The target is acyl carrier protein from Erysipelotrichaceae.

Target sequence: MIKFWQGESLMNYLEVLDQLVREYAPDHHNLTPETTFEELGMDGIDLVDFMLKVEEKFDIVVPDSKMLDLHSIQDVLDMISESTGQEEKY

Starting nanobody, numbered sequentially along the chain: QVQLQESGGGLVQAGGSLRLSCAASAAGFSIRYMGWYRQAPGKERAAAAAAGDEGVAAAADSVKGRFTISRDNAKNTVYLQMNSLKPEDTAVYYCAAVLRGRPGTWYWGQGTQVTVSS

Structure prediction before any mutation:
């Protein structure tokens, strides 16, 4: 069985997002949480399409209203963490 | 069962217009996103326009100002108004949908051919 989120660290999430972004920005360098979608040259449909693939990959649902508020990779990481119920609480 | 039925494709001269429709039957489920993807010969399928169930609509930069997506949630139907068509718009257009309650599962229509001649 292959687990796409094996490792369970935010760095593993960043690696997955890097792969997904290559479809839209094939020549980007080293994706970081601070990287913005504007820097990647992604238009509004690119962002929606990307986020639908993120929903598929991580098995989450993102509200439409929050789709328009995504500016950077950190915003996506935050959405994934909130939606997957990262259970590293005490 | 989920079924998507596209209609409205065909042959049109450059500068012309077409309107695509896609009706979805998804008994017991809401449809989170409906959209149009297109695949030109020798190319990968790419998003053209999408509409969420809360009113978000987006279109690719290559078609902005020419294509307008609209969605009738009561009929589970999405429309793509295509104006000022160019030969590069020639492709098979696929309707796609994602259901609420089934994240990660994409449903696709059979496709409708749009051919734009010069």
């Amino acid at each position: 069985m292959i687990k796409f989120w094996q490792g369970e660290s935010l760095m593993n999430y960043l690696e997955v997002l890097d792969q997904l972004v290559r479809e839209y920005a094939p020549d980007h360098h080293n994706l970081t949480p601070e990287t913005t979608f504007e820097e990647l040259g992604m238009d509004g449909i690119d962002l929606v399409d990307f986020m639908l693939k993120v929903e598929e990959k991580f098995d989450i649902v993102v509200p439409d209203s929050k789709m328009l508020d995504l500016h950077s990779i950190q915003d996506v990481l935050d959405m994934i963490s909130e939606s997957t119920g990262q259970e590293e609480k005490y | 069962q989920v079924q998507l039925q596209e209609s409205g494709g065909g042959l049109v001269q450059a500068g012309g217009s077409l309107r695509l429709s896609c009706a979805a039957s998804a008994a017991g489920f809401s449809i989170r996103y409906m959209g149009w993807y297109r695949q030109a010969p020798g190319k990968e399928r790419a998003a053209a326009a999408a509409a969420g169930d809360e009113g978000v609509a987006a279109a690719a930069d290559s078609v902005k100002g020419r294509f307008t997506i609209s969605r009738d949630n009561a009929k589970n139907t999405v429309y793509l108004q295509m104006n000022s068509l160019k030969p590069e718009d020639t492709a098979v257009y696929y309707c796609a949908a994602v259901l609420r309650g089934r994240p990660g599962t994409w449903y696709w229509g059979q496709g409708t051919q749009v051919t734009v001649s010069s």

All structures and binding outcomes here are computational predictions, and none has been measured.

The first step is Y33T/P103S. In the binder's CDR1, Y33 rests against target V48, L52, D64 and M67 and hydrogen-bonds to D64, while P103 in CDR3 leans on target V61. The pair is expected to hurt, so the starting design remains the current lead. The variant has no reliable docked position. Losing the broad tyrosine ring is a plausible cause, but so is loosening CDR3 by removing its proline.

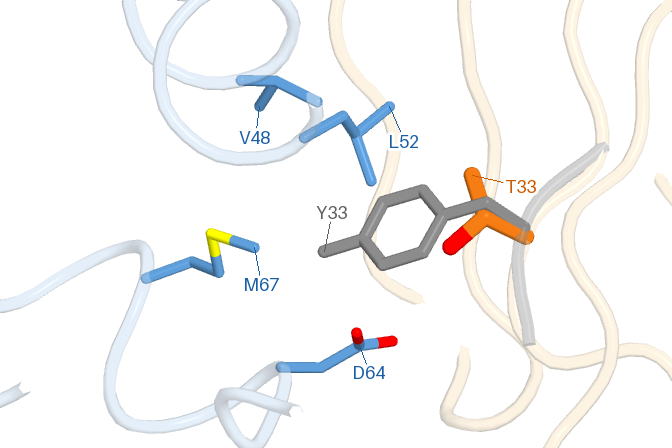
Y33T laid onto the earlier pose near target V48, L52, D64 and M67, with the old side chain gray, the new one orange and target residues blue. Here and below, any dashes link polar atoms that lie close in one sampled model; the text goes by what most predictions agree on, which may be fewer bonds.

Y33W/D53T revisits that tyrosine and also changes CDR2, where D53 hydrogen-bonds through its backbone to target D64 despite their like charges. Predicted binding is about the same, and neither edit is kept. The tryptophan still covers target V48, D64 and M67 and bonds to D64, though it lets go of L52. The threonine preserves the backbone bond, while binder E54 loses its own. Another aromatic ring seems acceptable at 33.

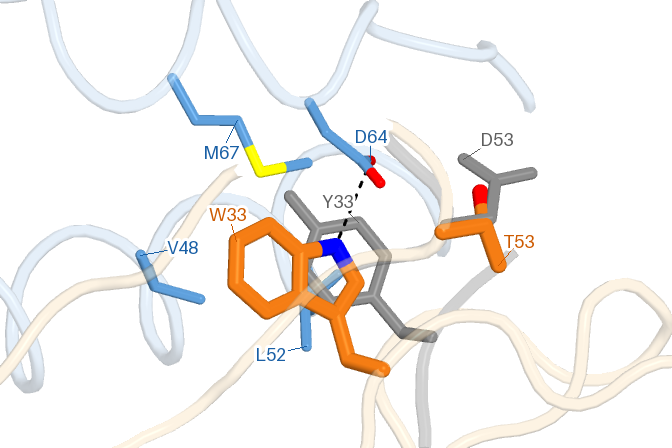
Y33W and D53T beside target V48, L52, D64 and M67.

A50I/A58I enlarges two CDR2 alanines: A50 only grazes target I45 and V48, and A58 sits against I45. This is expected to help, and the variant becomes the current lead. I50 now packs against target I45 and V48, and I58 against G44 and I45. The branched side chains probably bury this hydrophobic helix surface better than methyl groups can, outweighing the hydrogen bonds that binder E54 loses to target D64.

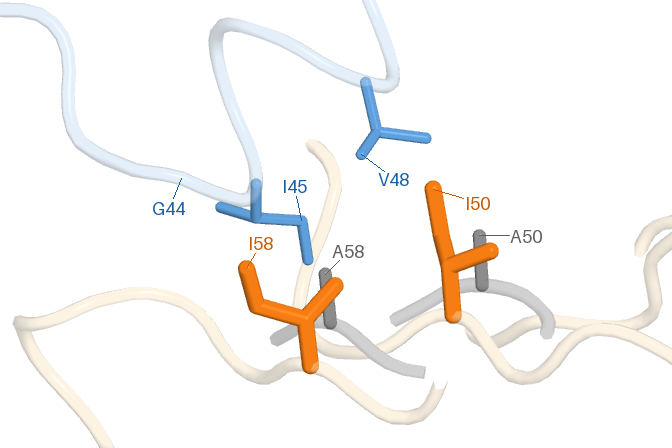
A58I and A50I with target G44, I45 and V48.

Next comes Y33N/W106V. In the current lead, Y33 contacts target L52 and D64, and W106 in CDR3 also lies on L52. The edits are expected to hurt badly and are dropped. No dependable pose emerges. Removing both large rings likely leaves the target leucine uncovered, though their shares of the loss cannot be separated.

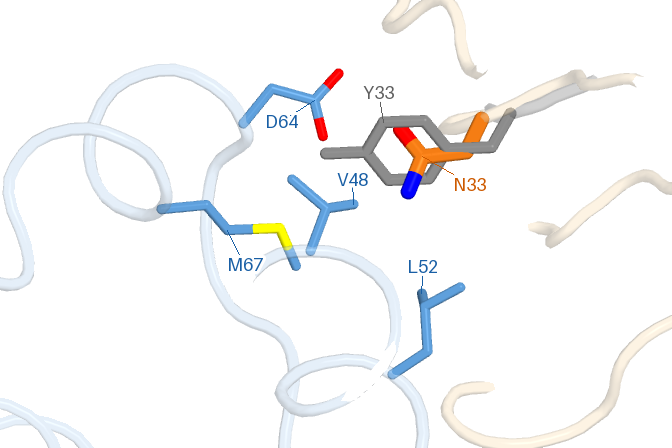
Y33N near target V48, L52, D64 and M67.

R100T/G104M alters CDR3, where R100 forms a salt bridge with target D64 and G104 just brushes target E56. Little change in binding is expected, and the current lead stands. The methionine settles against target L52 and E55, but the threonine finds no steady partner, and binder R32 also loses its bridge to D64. New packing may be offsetting lost charge pairing.

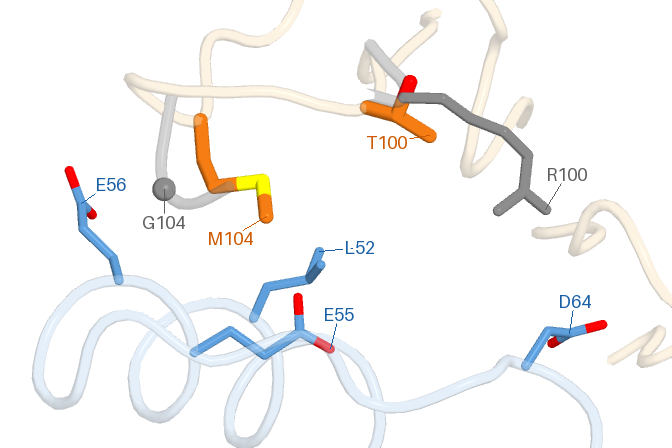
G104M and R100T with target L52, E55, E56 and D64.

I50A/E54G/I58L changes three CDR2 residues. I50 covers target I45 and V48, E54 lies against the like-charged target D64, and I58 covers target G44 and I45. The combination is expected to hurt and is set aside. Its docking is too uncertain to read contacts from. Giving up the packing at 50 is a reasonable suspect, although a flexible glycine or the leucine's different shape could contribute.

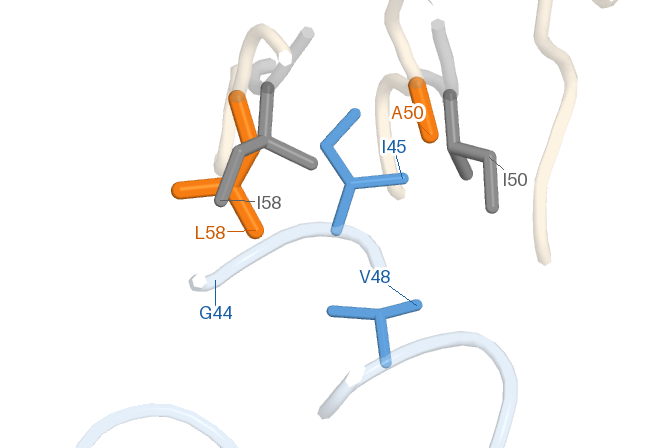
I58L and I50A near target G44, I45 and V48.

D53M comes alone, replacing a binder aspartate that sits close to the negative charge of target D64. It is expected to hurt, so the aspartate stays. The methionine hardly reaches D64, and binder P103 shifts from target V61 to E56. Removing a repulsion ought to be favorable, and the contacts do not explain why it is not here.

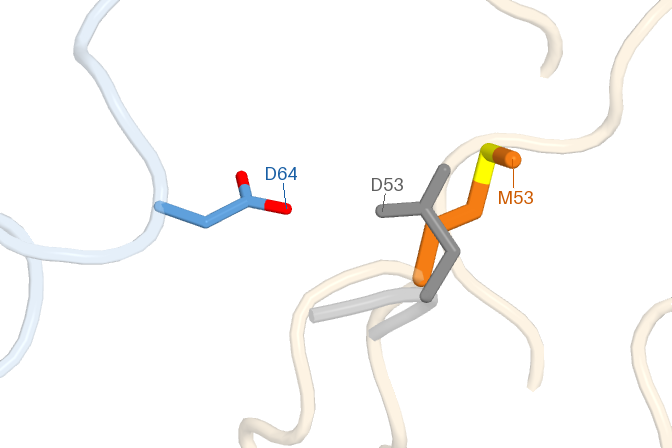
D53M beside target D64.

W106R replaces the CDR3 tryptophan that lies on target L52. This edit is expected to help greatly and is carried forward. The arginine still packs against L52, and adds a salt bridge to target D49 and a hydrogen bond to its backbone. Nearby, binder G104 gains a backbone bond to target E55. Arginine likely suits the spot because its aliphatic stem can lie on the leucine while its charged tip reaches the carboxylate.

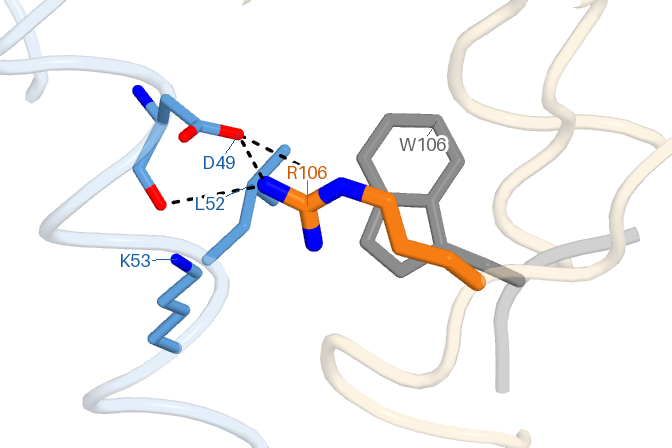
W106R with target D49, L52 and K53.

A59L/R106K changes that arginine, with its hold on target D49 and L52, along with A59 in CDR2, which skims target I45. The pair is expected to help and gives a new current lead. Lysine keeps the D49 salt bridge, but leaves L52 and comes near the positive target K53. L59 still only skims I45, while neighboring binder I58 trades target G44 for V48 and L68. That repacking could account for the gain, but neither edit can be credited separately.

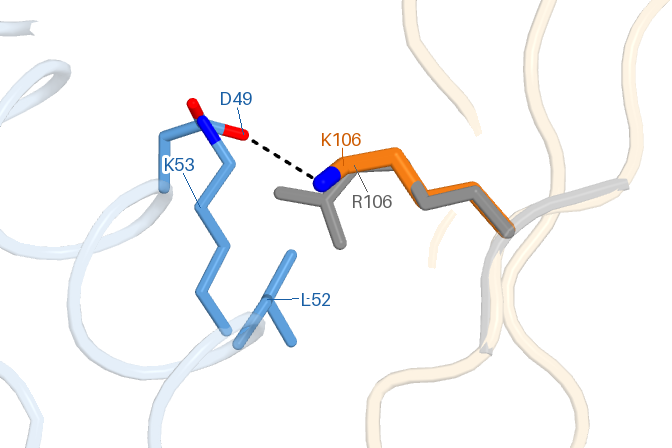
R106K with target D49, L52 and K53.

R32Y/K106Y exchanges two positive residues for tyrosines. R32 in CDR1 bridges to target E55 and D64 and bonds to the backbone of V62, and K106 pairs with target D49. The expected effect is roughly neutral, and the current lead is unchanged. Y32 hydrogen-bonds to target E55 and the V62 backbone while packing on L52, E55 and D64. Y106 bonds to target D49 and touches L52. Hydroxyl bonds plus ring packing apparently make up for the salt bridges.

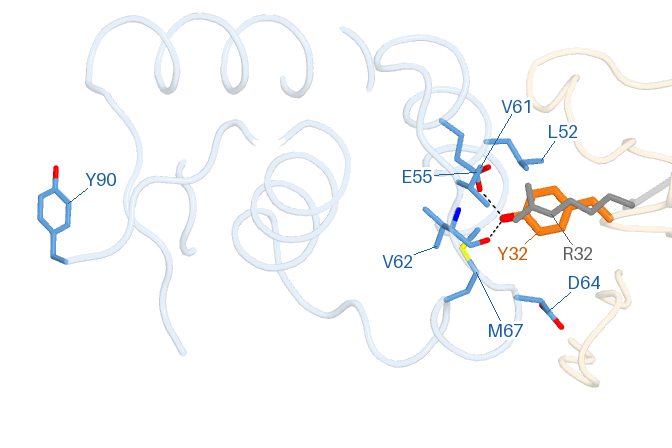
R32Y among target L52, E55, V61, V62, D64, M67 and Y90.

In I58V/L59A/K106W, the outgoing isoleucine contacts target I45, V48 and L68, the leucine scarcely meets I45, and the lysine pairs with D49. This is expected to hurt severely, and none of it is retained. V58 covers target G44 and I45, A59 stays marginal, and W106 lies on target L52 without engaging D49. Given the earlier result for W106R, the missing salt bridge is the likeliest cause.

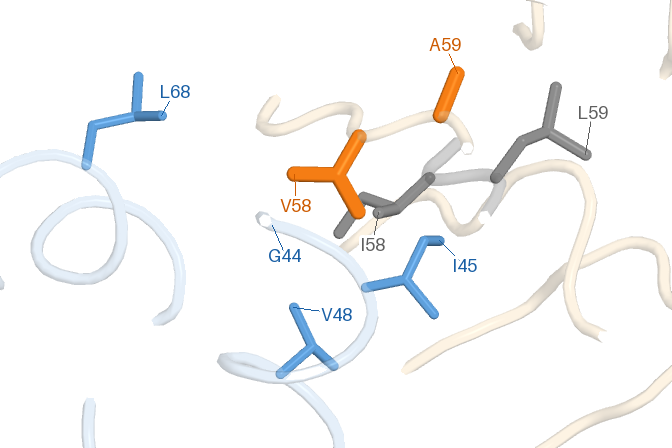
I58V and L59A with target G44, I45, V48 and L68.

R32L/D53N/L59Y replaces the arginine that holds target E55, D64 and the V62 backbone, the aspartate near target D64, and the leucine at the edge of target I45. The set is expected to hurt a great deal and is discarded. The nanobody docks differently, with L32 on target V48, L52 and D64, N53 barely reaching D64, and Y59 without a steady contact. Unlike arginine or tyrosine, leucine has no side-chain hydrogen bonds to offer, which may release the original pose, though the other edits could share the blame.

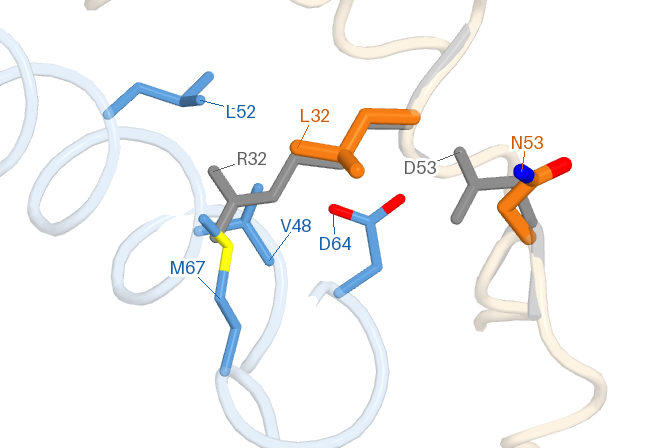
R32L and D53N near target V48, L52, D64 and M67, with the old binder laid onto the new pose.

Y33F/I58V/G104R touches all three CDRs. Y33 packs on target L52 and bonds to D64, I58 covers target I45, V48 and L68, and G104 makes a backbone bond to target E55. Together the edits are expected to help, and all enter the current lead. F33 lies across target L52, D64 and M67, so the hydroxyl appears dispensable, and V58 fits against G44, I45 and V48. R104 packs on target E56 and D59 and forms salt bridges with D59 and E88, while binder R102 also picks up D59. Engaging this acidic patch is an attractive explanation, although R104 is not tested alone.

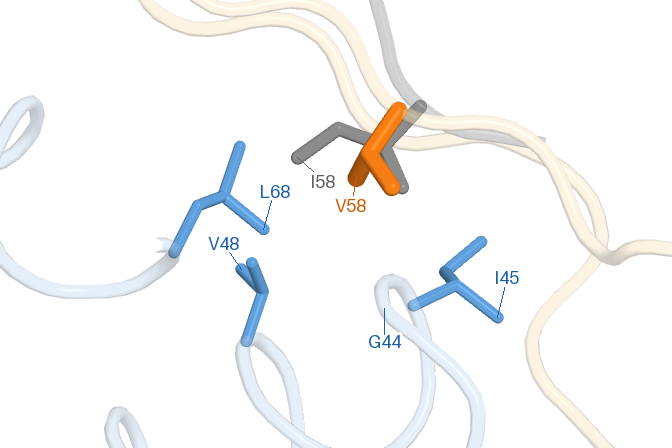
I58V with target G44, I45, V48 and L68.

G28S/F33D changes a CDR1 glycine with no steady target contact and the phenylalanine on target L52, D64 and M67. It is expected to hurt sharply, leaving the current lead in place. S28 remains out of contact. D33 gives up the ring's packing and puts a negative charge beside target D64, and the salt bridges from binder R100 to D64 and R104 to D59 disappear. The aspartate is probably responsible, consistent with the other variants that put small polar residues at 33.

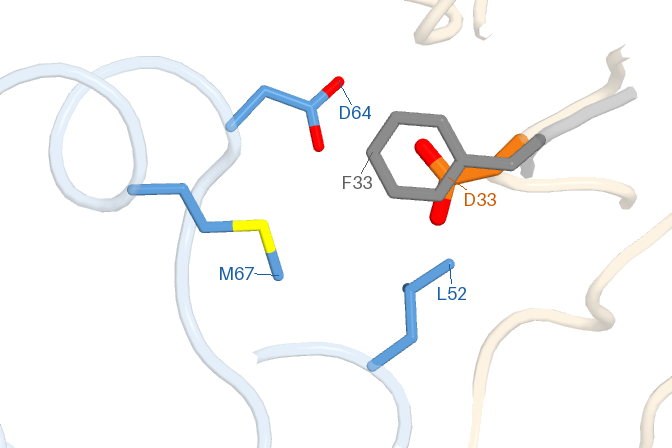
F33D beside target L52, D64 and M67.

K106W, on its own, replaces the lysine paired with target D49. This is expected to hurt strongly, and the lysine is retained. Tryptophan returns to target L52 but leaves D49 unpaired, and binder framework residues Y37 and D61 lose hydrogen bonds to target D49 and D43, respectively. Covering the leucine seems a poor substitute for engaging the aspartate.

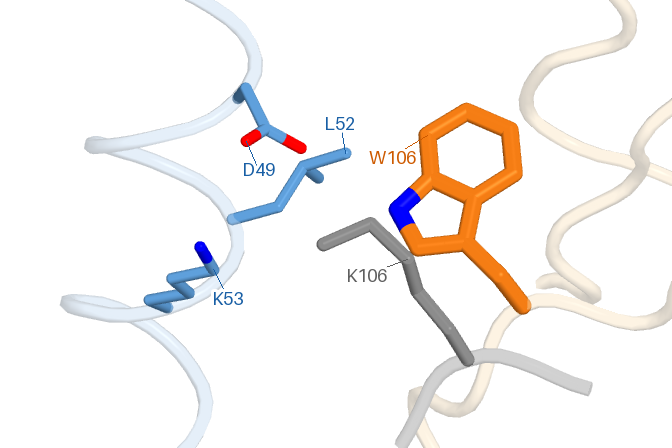
K106W with target D49, L52 and K53.

V58I/L59A changes the valine on target G44, I45 and V48 and the leucine that grazes I45. It is expected to make little difference and is not adopted. I58 keeps target G44 and I45 and exchanges V48 for L68, while A59 is as peripheral as the leucine. This suggests that either branched residue serves at 58 and that 59 contributes little directly.

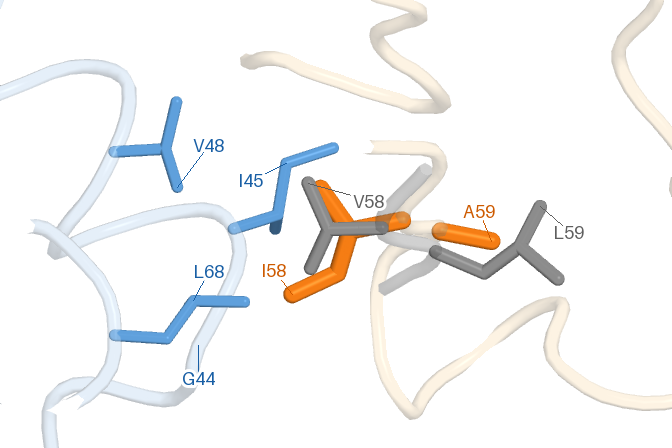
V58I and L59A with target G44, I45, V48 and L68.

The best design overall carries Y33F/A50I/A58V/A59L/G104R/W106K. Its interface is modelled with confidence, and it is predicted to bind far better than the starting nanobody.

Final sequence: QVQLQESGGGLVQAGGSLRLSCAASAAGFSIRFMGWYRQAPGKERAAAAIAGDEGVAVLADSVKGRFTISRDNAKNTVYLQMNSLKPEDTAVYYCAAVLRGRPRTKYWGQGTQVTVSS

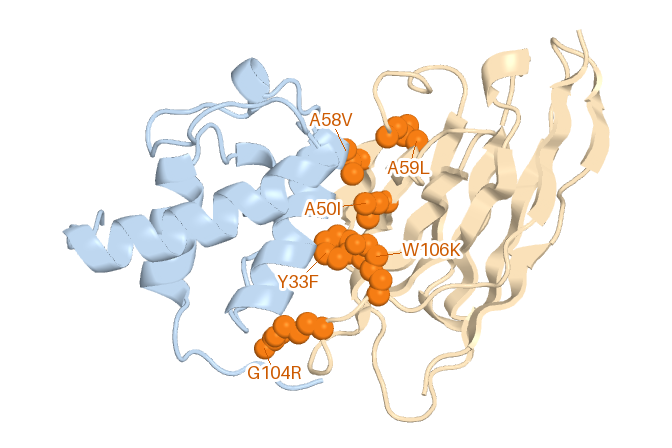
The final complex, with the target pale blue, the binder pale orange and side chains that differ from the start shown as orange spheres.

Against this target, the predictions favor hydrophobic packing surrounded by partners for its many carboxylates. The clearest preference is at binder position 106, for lysine or arginine reaching target D49. Position 33 favors an aromatic ring over the target's L52, D64 and M67 surface, and positions 50 and 58 favor branched aliphatic residues against I45 and V48, with isoleucine at 50 and valine or isoleucine at 58. Around these, binder R32 holds target E55 and D64, R100 pairs with D64, and R102 and R104 meet target D59, with R104 also reaching E88. Tyrosines at 32 and 106 are tolerated together, apparently because they preserve polar contacts.

The predictions argue against tryptophan at 106 and methionine at 53 and, from combined edits, against small polar or acidic residues at 33, leucine at 32 and a return to alanine at 50. Even on so acidic a target, replacing a binder aspartate is not automatically a predicted gain, and positive charge appears most useful where it can reach a particular carboxylate.